Mutating a minibinder against a Streptococcus suis hydrolase

The target is an alpha/beta superfamily hydrolase from Streptococcus suis.

Target sequence: MDSSFTTSDGARIHYRLCGSGFPIVFLHGNNLSMDYFLNQLELAEHYQLLLIDSREQGQSTQGRKPVSFRQMAEDLENLLQYLKIDSCIIVGHSDGANLALLYSYLYPDRIKGIVANGGNISFDGLSFLTQIGVWLEEKMYSLLAHLIPSLERRARVAQLLLQDVLSFSSLAQISCPCLILLGQWDLIKPSHSQEIVKNLPLAKIKIIRRTGHNPARRKIQEFNHIIIQFVESMRKKGEKG

Starting binder sequence: SDEELEAIADAVDELIEALGDKDDKSPSPDAVVDVTPETFELYMNGDNELLPFLNWFRARSLDNPEQMRELLAAAQ

Backbone model:
Amino acid sequence: MDSSFTTSDGARIHYRLCGSGFPIVFLHGNNLSMDYFLNQLELAEHYQLLLIDSREQGQSTQGRKPVSFRQMAEDLENLLQYLKIDSCIIVGHSDGANLALLYSYLYPDRIKGIVANGGNISFDGLSFLTQIGVWLEEKMYSLLAHLIPSLERRARVAQLLLQDVLSFSSLAQISCPCLILLGQWDLIKPSHSQEIVKNLPLAKIKIIRRTGHNPARRKIQEFNHIIIQFVESMRKKGEKG
Amino acid sequence: SDEELEAIADAVDELIEALGDKDDKSPSPDAVVDVTPETFELYMNGDNELLPFLNWFRARSLDNPEQMRELLAAAQ
């Protein structure tokens, strides 16, 4: 069921709610949409899935406030409150993984666990060539937006790639279990991911071999099975599903 | 055109896998590996920049063909 939620500052957040059971929230990467998780929709057979288009991305609009990780975290909290989802696990990809970590830092009460696929809490966590590519992408959109105002949205979204989301010391305050999930050939520096795991109190790390940044699309069975295993381990902590 | 972009994406993925297999020194053939911070490097390609760049190119250029088409349309 596709619907929209209007934020207090006038952004319309597009979301899809399907299935029933324990809630799983899916957060897409930079300039993507909920369609990134097409191959995860089979999980609705056993779980409630909430797929979200982040502010200014997919079918979601801008509000009076520009897109930022903090604003997207606030949007998420308000949407979960509106939907009366009091307990959930978040599966985030790339920027969505970064958002999931920031969200649990800012709003710890609803989140029972995070699957963070290919996340980086700071710009310098990206591989060096990726840093150059991202920087050039942002500069291109920013320059073209002077001539083509409709590209201002794309420039703001690209700016997210340059931002530091959290410090390593802030990770120590994230109290929910976190699964750090990487492709063997991901675009995040291995040393950055090692440091994330060392600073999270309740972290585990899994590597999906023979794939890069997109296991949700390239290693569908493995990715979906990992989610199921993680969700089921959280459910055995209580009677909540 | 969308079929052509899909074919290019598949070719890039095959290149990533071929280059990764050449560099792969992981001690386990398992598709999913549980690791610790101490064993992590045994399964990763360290600071190999070519593989992450190709993954970035795949994700930013080939997974977002509408982004490129929208930019070109706006330029006219």

All structures and binding outcomes here are computed predictions, and none is a measurement.

1. Problem: Does the binder loop mutation Phe40→Leu undermine what the starting design already does well? Solution: No, it is predicted to keep pace. Leucine retains phenylalanine's contacts with target Pro190, Gln194, Ile205 and Ile207 but misses Leu182 and Ser193. A smaller hydrophobic side chain apparently suffices on this largely nonpolar patch. The starting design remains the current lead.

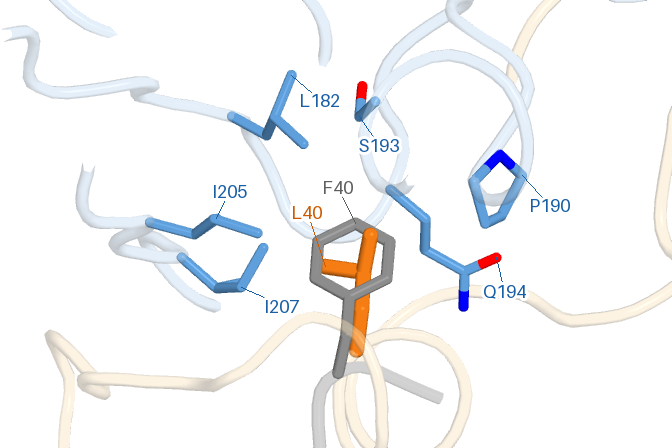
Binder Phe40→Leu near target Leu182, Pro190, Ile205 and Ile207, with the old side chain gray, the new one orange and target residues blue. Dashes in these pictures mark polar contacts in a single prediction; some don't hold up in repeat predictions, and the text doesn't count them.

2. Problem: Characterise the binding outcome of Asp13→Trp in binder helix 1 with Pro52→Asn in helix 2. Solution: Unchanged predicted binding. Binder position 13 trades a salt bridge to target Arg218 for packing against target Trp185. At position 52, asparagine keeps proline's contact with target Ser127 but loses Asp186 and Leu187. Gains and losses may cancel, or each may be small. Neither mutation is kept.

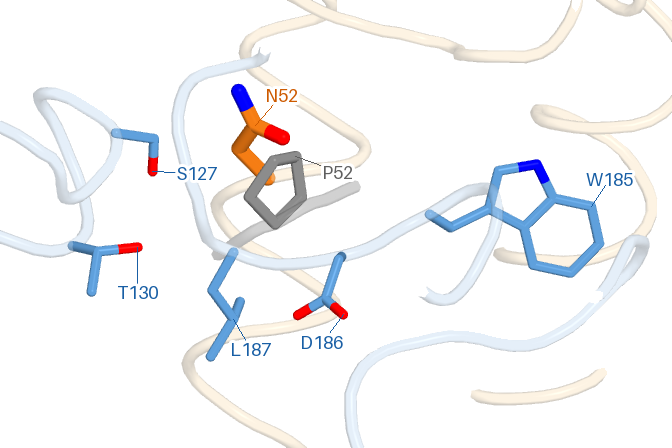
Binder Pro52→Asn near target Ser127, Asp186 and Leu187.

3. Problem: Does the mutant with Asn45→Pro in a loop and Pro52→Gln in helix 2 bind more tightly than the current lead? Solution: Yes, it is predicted to. Binder position 45 gives up its contact with target Trp185. Glutamine at 52 lies against target Ser127 and Leu187, as proline does, and adds hydrogen bonds to the backbone of target Asp186 and Ile188. An amide long enough to reach this loop plausibly helps, although the mutations are not tested separately. Both are carried forward.

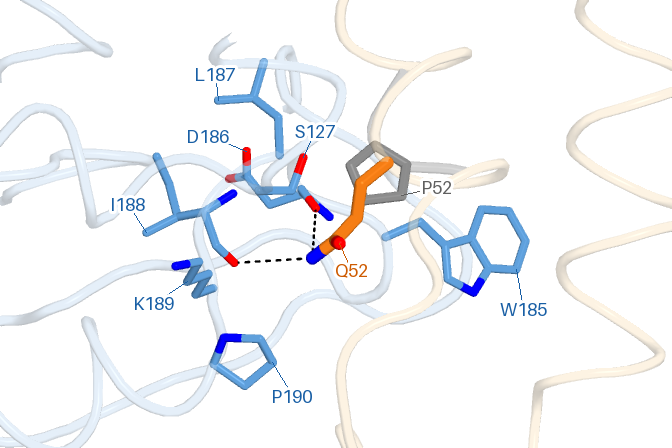
Binder Pro52→Gln near target Ser127, Asp186, Leu187 and Ile188.

4. Problem: Does Ala31→Pro, just before the binder's strand, undermine the current lead? Solution: No, in the prediction it builds on it. Either residue makes a backbone-to-backbone hydrogen bond with target Arg209, so contacts do not explain the gain. Proline restricts backbone motion and may hold the loop in a shape suited to pairing with the target. The mutation is kept.

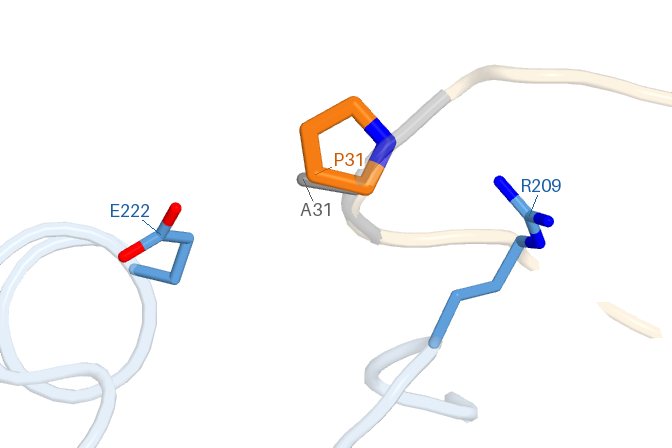
Binder Ala31→Pro near target Arg209 and Glu222.

5. Problem: Characterise the binding outcome of Asn55→Val in binder helix 2. Solution: Improved predicted binding. Asparagine touches target Trp185 and hydrogen-bonds to its backbone. Valine gives up that bond and nestles against target Trp185, Gly212 and His213. A compact nonpolar group may suit this spot because burying an amide costs interactions with water that the bond does not fully repay. This mutant becomes the current lead.

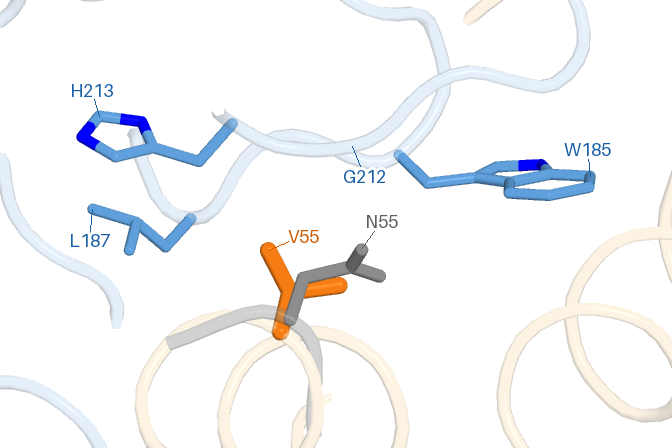
Binder Asn55→Val near target Trp185, Gly212 and His213.

6. Problem: Does the mutant combining Glu17→Ala in helix 1, Met44→Lys in a loop, and Leu51→Ala and Arg60→Pro in helix 2 bind more tightly than the current lead? Solution: No; predicted binding is far weaker. The mutant cannot be placed reliably on the target, so only the old contacts offer clues. Binder Glu17 and Leu51 rest on target Trp185, binder Met44 meets target Leu182, Gln184, Pro190 and Ile207, and binder Arg60 bonds to target Asn30 and Glu137. Trimmed side chains, a charge on a greasy patch and proline within a helix could each do harm. All four are discarded.

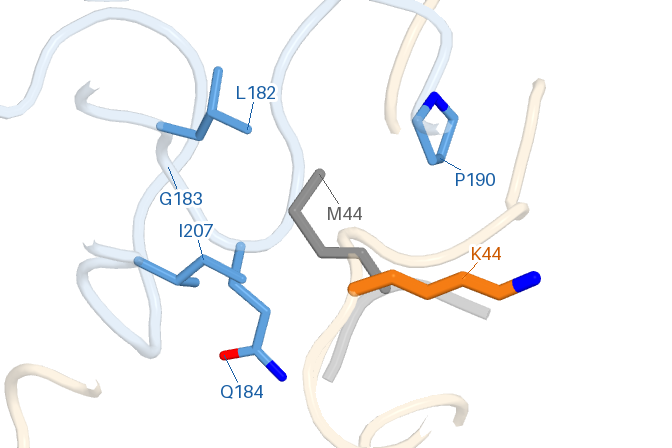
Binder Met44→Lys with target Leu182, Gln184, Pro190 and Ile207.

7. Problem: Does Ala74→Gly in binder helix 3 undermine the current lead? Solution: No, modelled binding keeps pace. Alanine's methyl group touches target Leu151, whereas glycine only grazes target Ile148. That small contact seems to contribute little. Alanine stays.

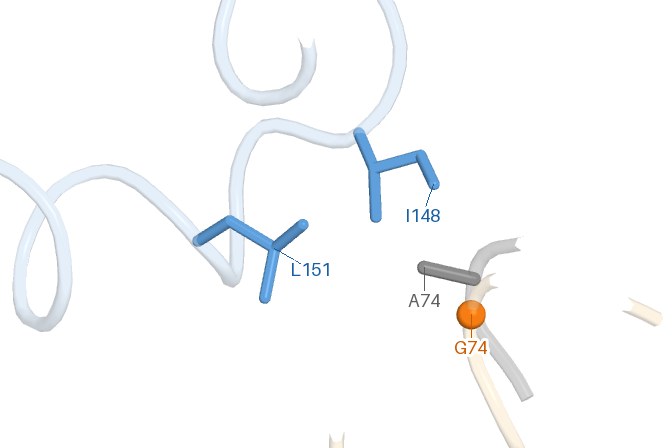
Binder Ala74→Gly near target Ile148 and Leu151.

8. Problem: Characterise the binding outcome of Ser26→Thr in a binder loop with Leu71→Gly in helix 3. Solution: Impaired predicted binding. Threonine keeps serine's hydrogen bond to target Arg209 but loses the packing there and the bond to target Gln184. Glycine removes leucine's hydrophobic contact with target Met140 and may also loosen the helix. Either mutation could be responsible, and neither is kept.

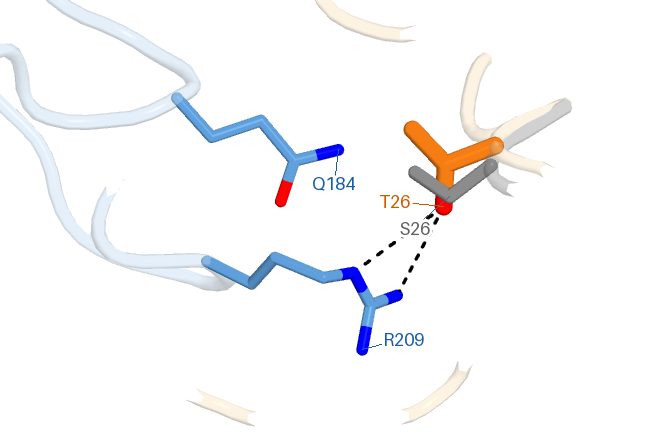
Binder Ser26→Thr near target Gln184 and Arg209.

9. Problem: Does the mutant with Asp13→Leu in helix 1 and Met44→Asn in a loop bind more tightly than the current lead? Solution: No; computed binding is far weaker. Leucine forfeits the salt bridge to target Arg218. Asparagine, shorter and more polar than methionine, keeps target Pro190 but loses Leu182, Gln184 and Ile207. Since mutant 2 loses the same salt bridge without a net penalty, the missing methionine packing is the likelier cause. Both mutations are dropped.

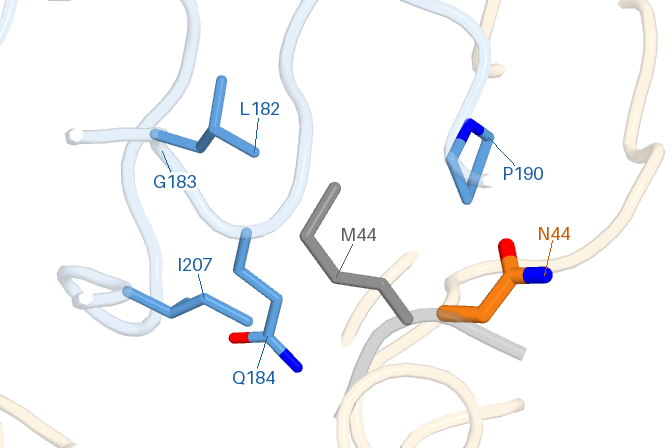
Binder Met44→Asn near target Leu182, Gln184, Pro190 and Ile207.

10. Problem: Does Trp56→His in binder helix 2 undermine what the current lead does well? Solution: No, it is predicted to keep pace. Tryptophan spreads across target Thr130, Gly133, Val134 and Leu187, while the smaller histidine ring retains only Thr130. The broad footprint apparently matters less than its size suggests. Tryptophan stays.

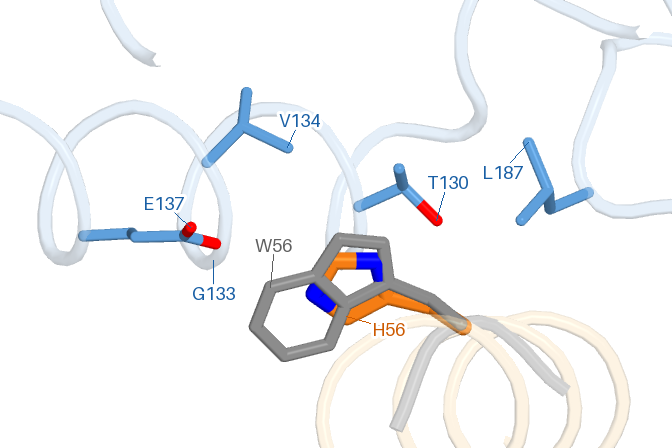
Binder Trp56→His near target Thr130, Gly133, Val134 and Leu187.

11. Problem: Characterise the combined outcome of Pro29→Ser and Glu41→Pro in binder loops, Arg58→Gln in helix 2 and Ala74→Ile in helix 3. Solution: Improved predicted binding. The loop contacts hardly change: binder position 29 keeps its backbone hydrogen bond to target Arg209, and position 41 still just brushes target Gln194. Glutamine at 58 removes a positive charge beside target Arg218, probably easing repulsion. Isoleucine at 74 extends the hydrophobic contact from target Leu151 to Leu144 as well. No single mutation can be credited, and all four enter the current lead.

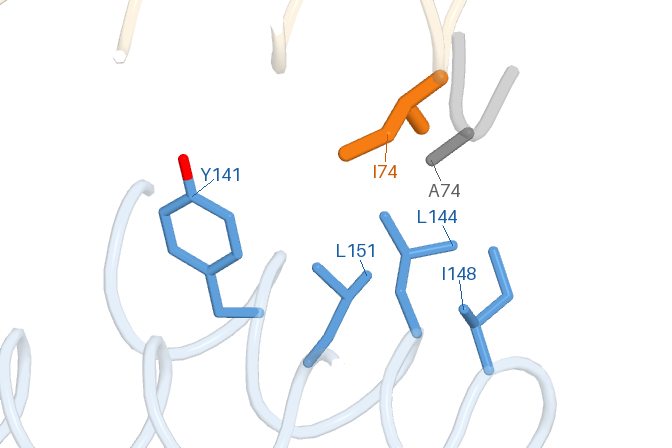
Binder Ala74→Ile near target Leu144, Ile148 and Leu151.

12. Problem: Does the Gln52→Tyr mutant, altered in helix 2, bind more tightly than the current lead? Solution: No; modelled binding is weaker. Glutamine fits against target Ser127 and Leu187 and hydrogen-bonds to the backbone of Asp186. Tyrosine makes only glancing contact with target Leu129, Asp186 and Leu187. Its rigid ring seems unable to follow the loop as the flexible amide does. Glutamine is retained.

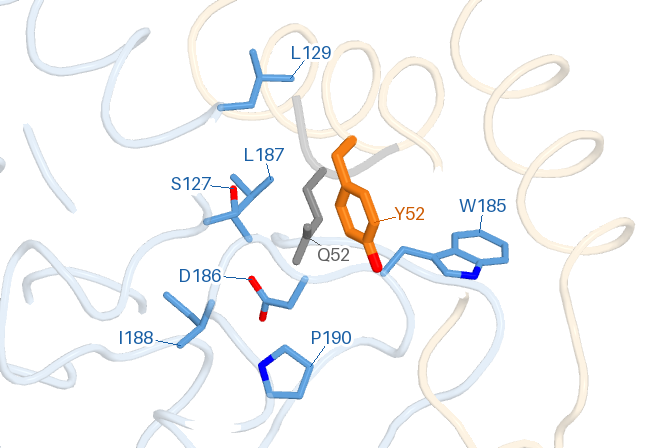
Binder Gln52→Tyr near target Ser127, Leu129, Asp186 and Leu187.

13. Problem: Does Val32→Glu in the binder's strand undermine the current lead? Solution: Yes, predicted binding suffers. Valine sits against target Glu222 and Ile226. Glutamate keeps the Ile226 contact and adds a salt bridge to target Lys206 and a hydrogen bond to target His225, but binder Val33 and Asp34 lose packing against target Ile207 and Lys206, respectively. Valine favors strand geometry, which may be worth more here than exposed polar bonds. It stays.

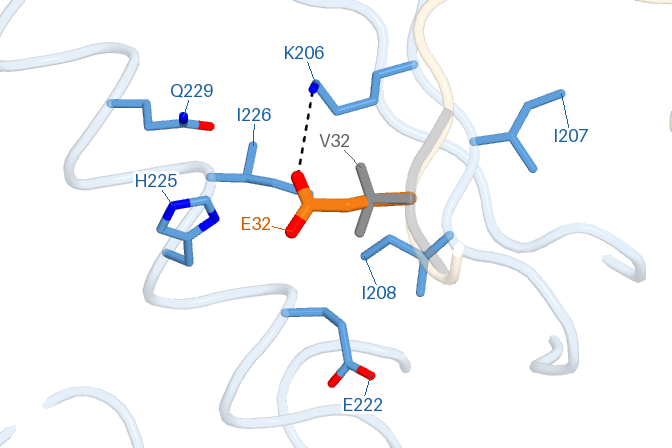
Binder Val32→Glu near target Lys206, Glu222, His225 and Ile226.

14. Problem: Characterise the binding outcome of Arg60→Leu in binder helix 2 with Asn64→Arg in the following loop. Solution: Impaired predicted binding. Arginine at 60 hydrogen-bonds to target Asn30 and pairs with target Glu137, whereas leucine merely touches target Gly133. The new arginine at 64 takes over the Glu137 salt bridge and stays against target Leu32, but loses asparagine's bond to the backbone of target Asn31. Moving the charge apparently does not replace the hydrogen-bond network. Neither mutation is kept.

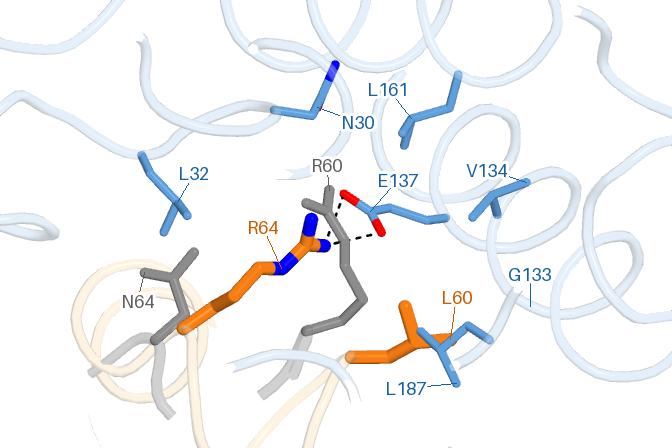
Binder Arg60→Leu and Asn64→Arg near target Asn30, Leu32, Gly133 and Glu137.

15. Problem: Does the mutant with Gln52→Pro in helix 2 and Gln67→Ser in helix 3 bind more tightly than the current lead? Solution: No; binding is expected to be weaker. Proline preserves packing with target Ser127 and Leu187 but cannot donate the hydrogen bond to Asp186. Serine at 67 still bonds to target Asn31 and exchanges target Glu137 for Arg154. The result fits a useful role for binder Gln52, as in mutants 3 and 12, though serine may share the blame. Both glutamines stay.

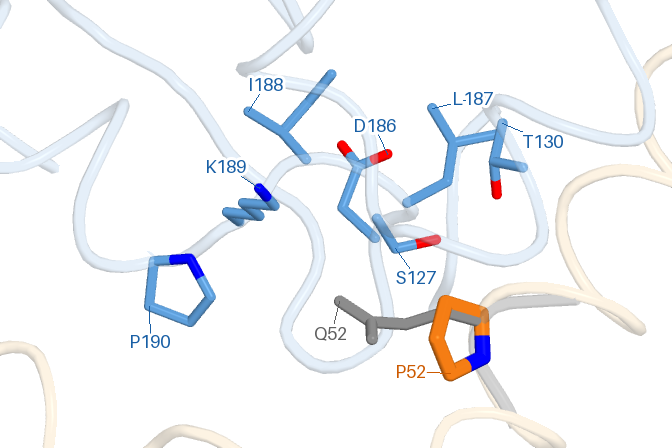
Binder Gln52→Pro near target Ser127, Asp186 and Leu187.

16. Problem: Do Ile16→Phe and Gly20→His in binder helix 1, Trp56→His in helix 2 and Glu70→Tyr in helix 3 together undermine the current lead? Solution: Yes, predicted binding falls sharply. Phenylalanine keeps isoleucine's contact with target Trp185. Histidine at 20, where glycine scarcely reaches the target, presses on target Trp185 and bonds to Gln184, while binder Asp24 and Ser26 lose their bonds to that glutamine. Histidine at 56 loses target Gly133 and Val134. Tyrosine at 70 trades a salt bridge to target Arg154 and a bond to Tyr141 for packing on target Leu144 and Leu151. Trp56→His alone is tolerated in mutant 10, so crowding at position 20 or the lost polar bonds are likelier causes. None is carried forward.

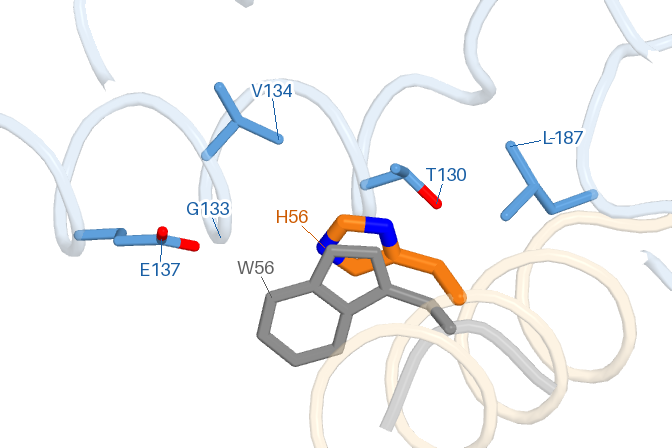
Binder Trp56→His near target Thr130, Gly133, Val134 and Leu187.

17. Problem: Characterise the binding outcome of Glu66→Asp in binder helix 3. Solution: Unchanged predicted binding. Glutamate only skims target Arg154, and the shorter aspartate has no lasting target contact. With the charge preserved, there is probably little to lose. The current lead stands.

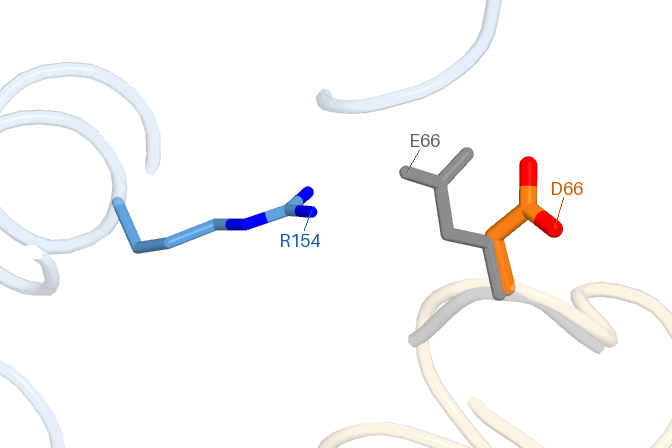
Binder Glu66→Asp with target Arg154.

18. Problem: Does the Ile74→Met mutant, altered in helix 3, bind more tightly than the current lead? Solution: No, computed binding is essentially unchanged. Isoleucine rests against target Leu144 and Leu151, which methionine touches only lightly. Together with mutant 7, this suggests a tolerant position and cautions against crediting isoleucine for the gain in mutant 11. Isoleucine stays.

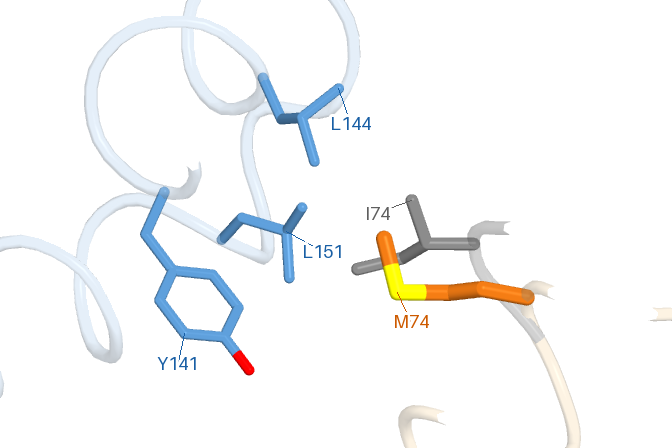
Binder Ile74→Met near target Tyr141, Leu144 and Leu151.

The best design overall is mutant 11, which carries Pro29→Ser, Ala31→Pro, Glu41→Pro, Asn45→Pro, Pro52→Gln, Asn55→Val, Arg58→Gln and Ala74→Ile. It is predicted to bind far better than the starting design, and its interface is modelled with confidence.

Final binder sequence: SDEELEAIADAVDELIEALGDKDDKSPSSDPVVDVTPETFPLYMPGDNELLQFLVWFQARSLDNPEQMRELLAIAQ

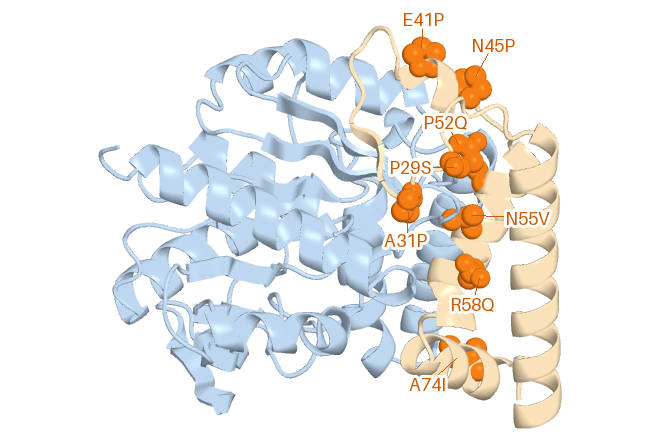
The whole final complex, with the target pale blue, the binder pale orange and side chains that differ from the start shown as orange spheres.

The predictions favor a binder whose residues 31 to 35 pair, backbone to backbone, with target Ile205, Ile207 and Arg209, with proline at 31 and valine at 32. Nearby, the patch around target Leu182, Pro190 and Ile207 appears to want hydrophobic side chains: methionine at binder position 44, and phenylalanine or leucine at 40. Along helix 2, the clearest preferences are glutamine at 52, reaching the target backbone, and compact, nonpolar valine at 55.

Less certainly, because the evidence comes from combined mutations, the predictions favor a neutral residue at binder position 58, arginine at 60 facing target Asn30 and Glu137, and leucine at 71 against target Met140, along with the polar bonds of binder Asp24, Ser26, Asn64 and Glu70. Binder positions 56, 66 and 74 tolerate the single substitutions tried. The predictions argue against glutamate at 32 and tyrosine at 52, and probably against polar residues at 44, bulk at 20, and helix breakers at 60 or 71.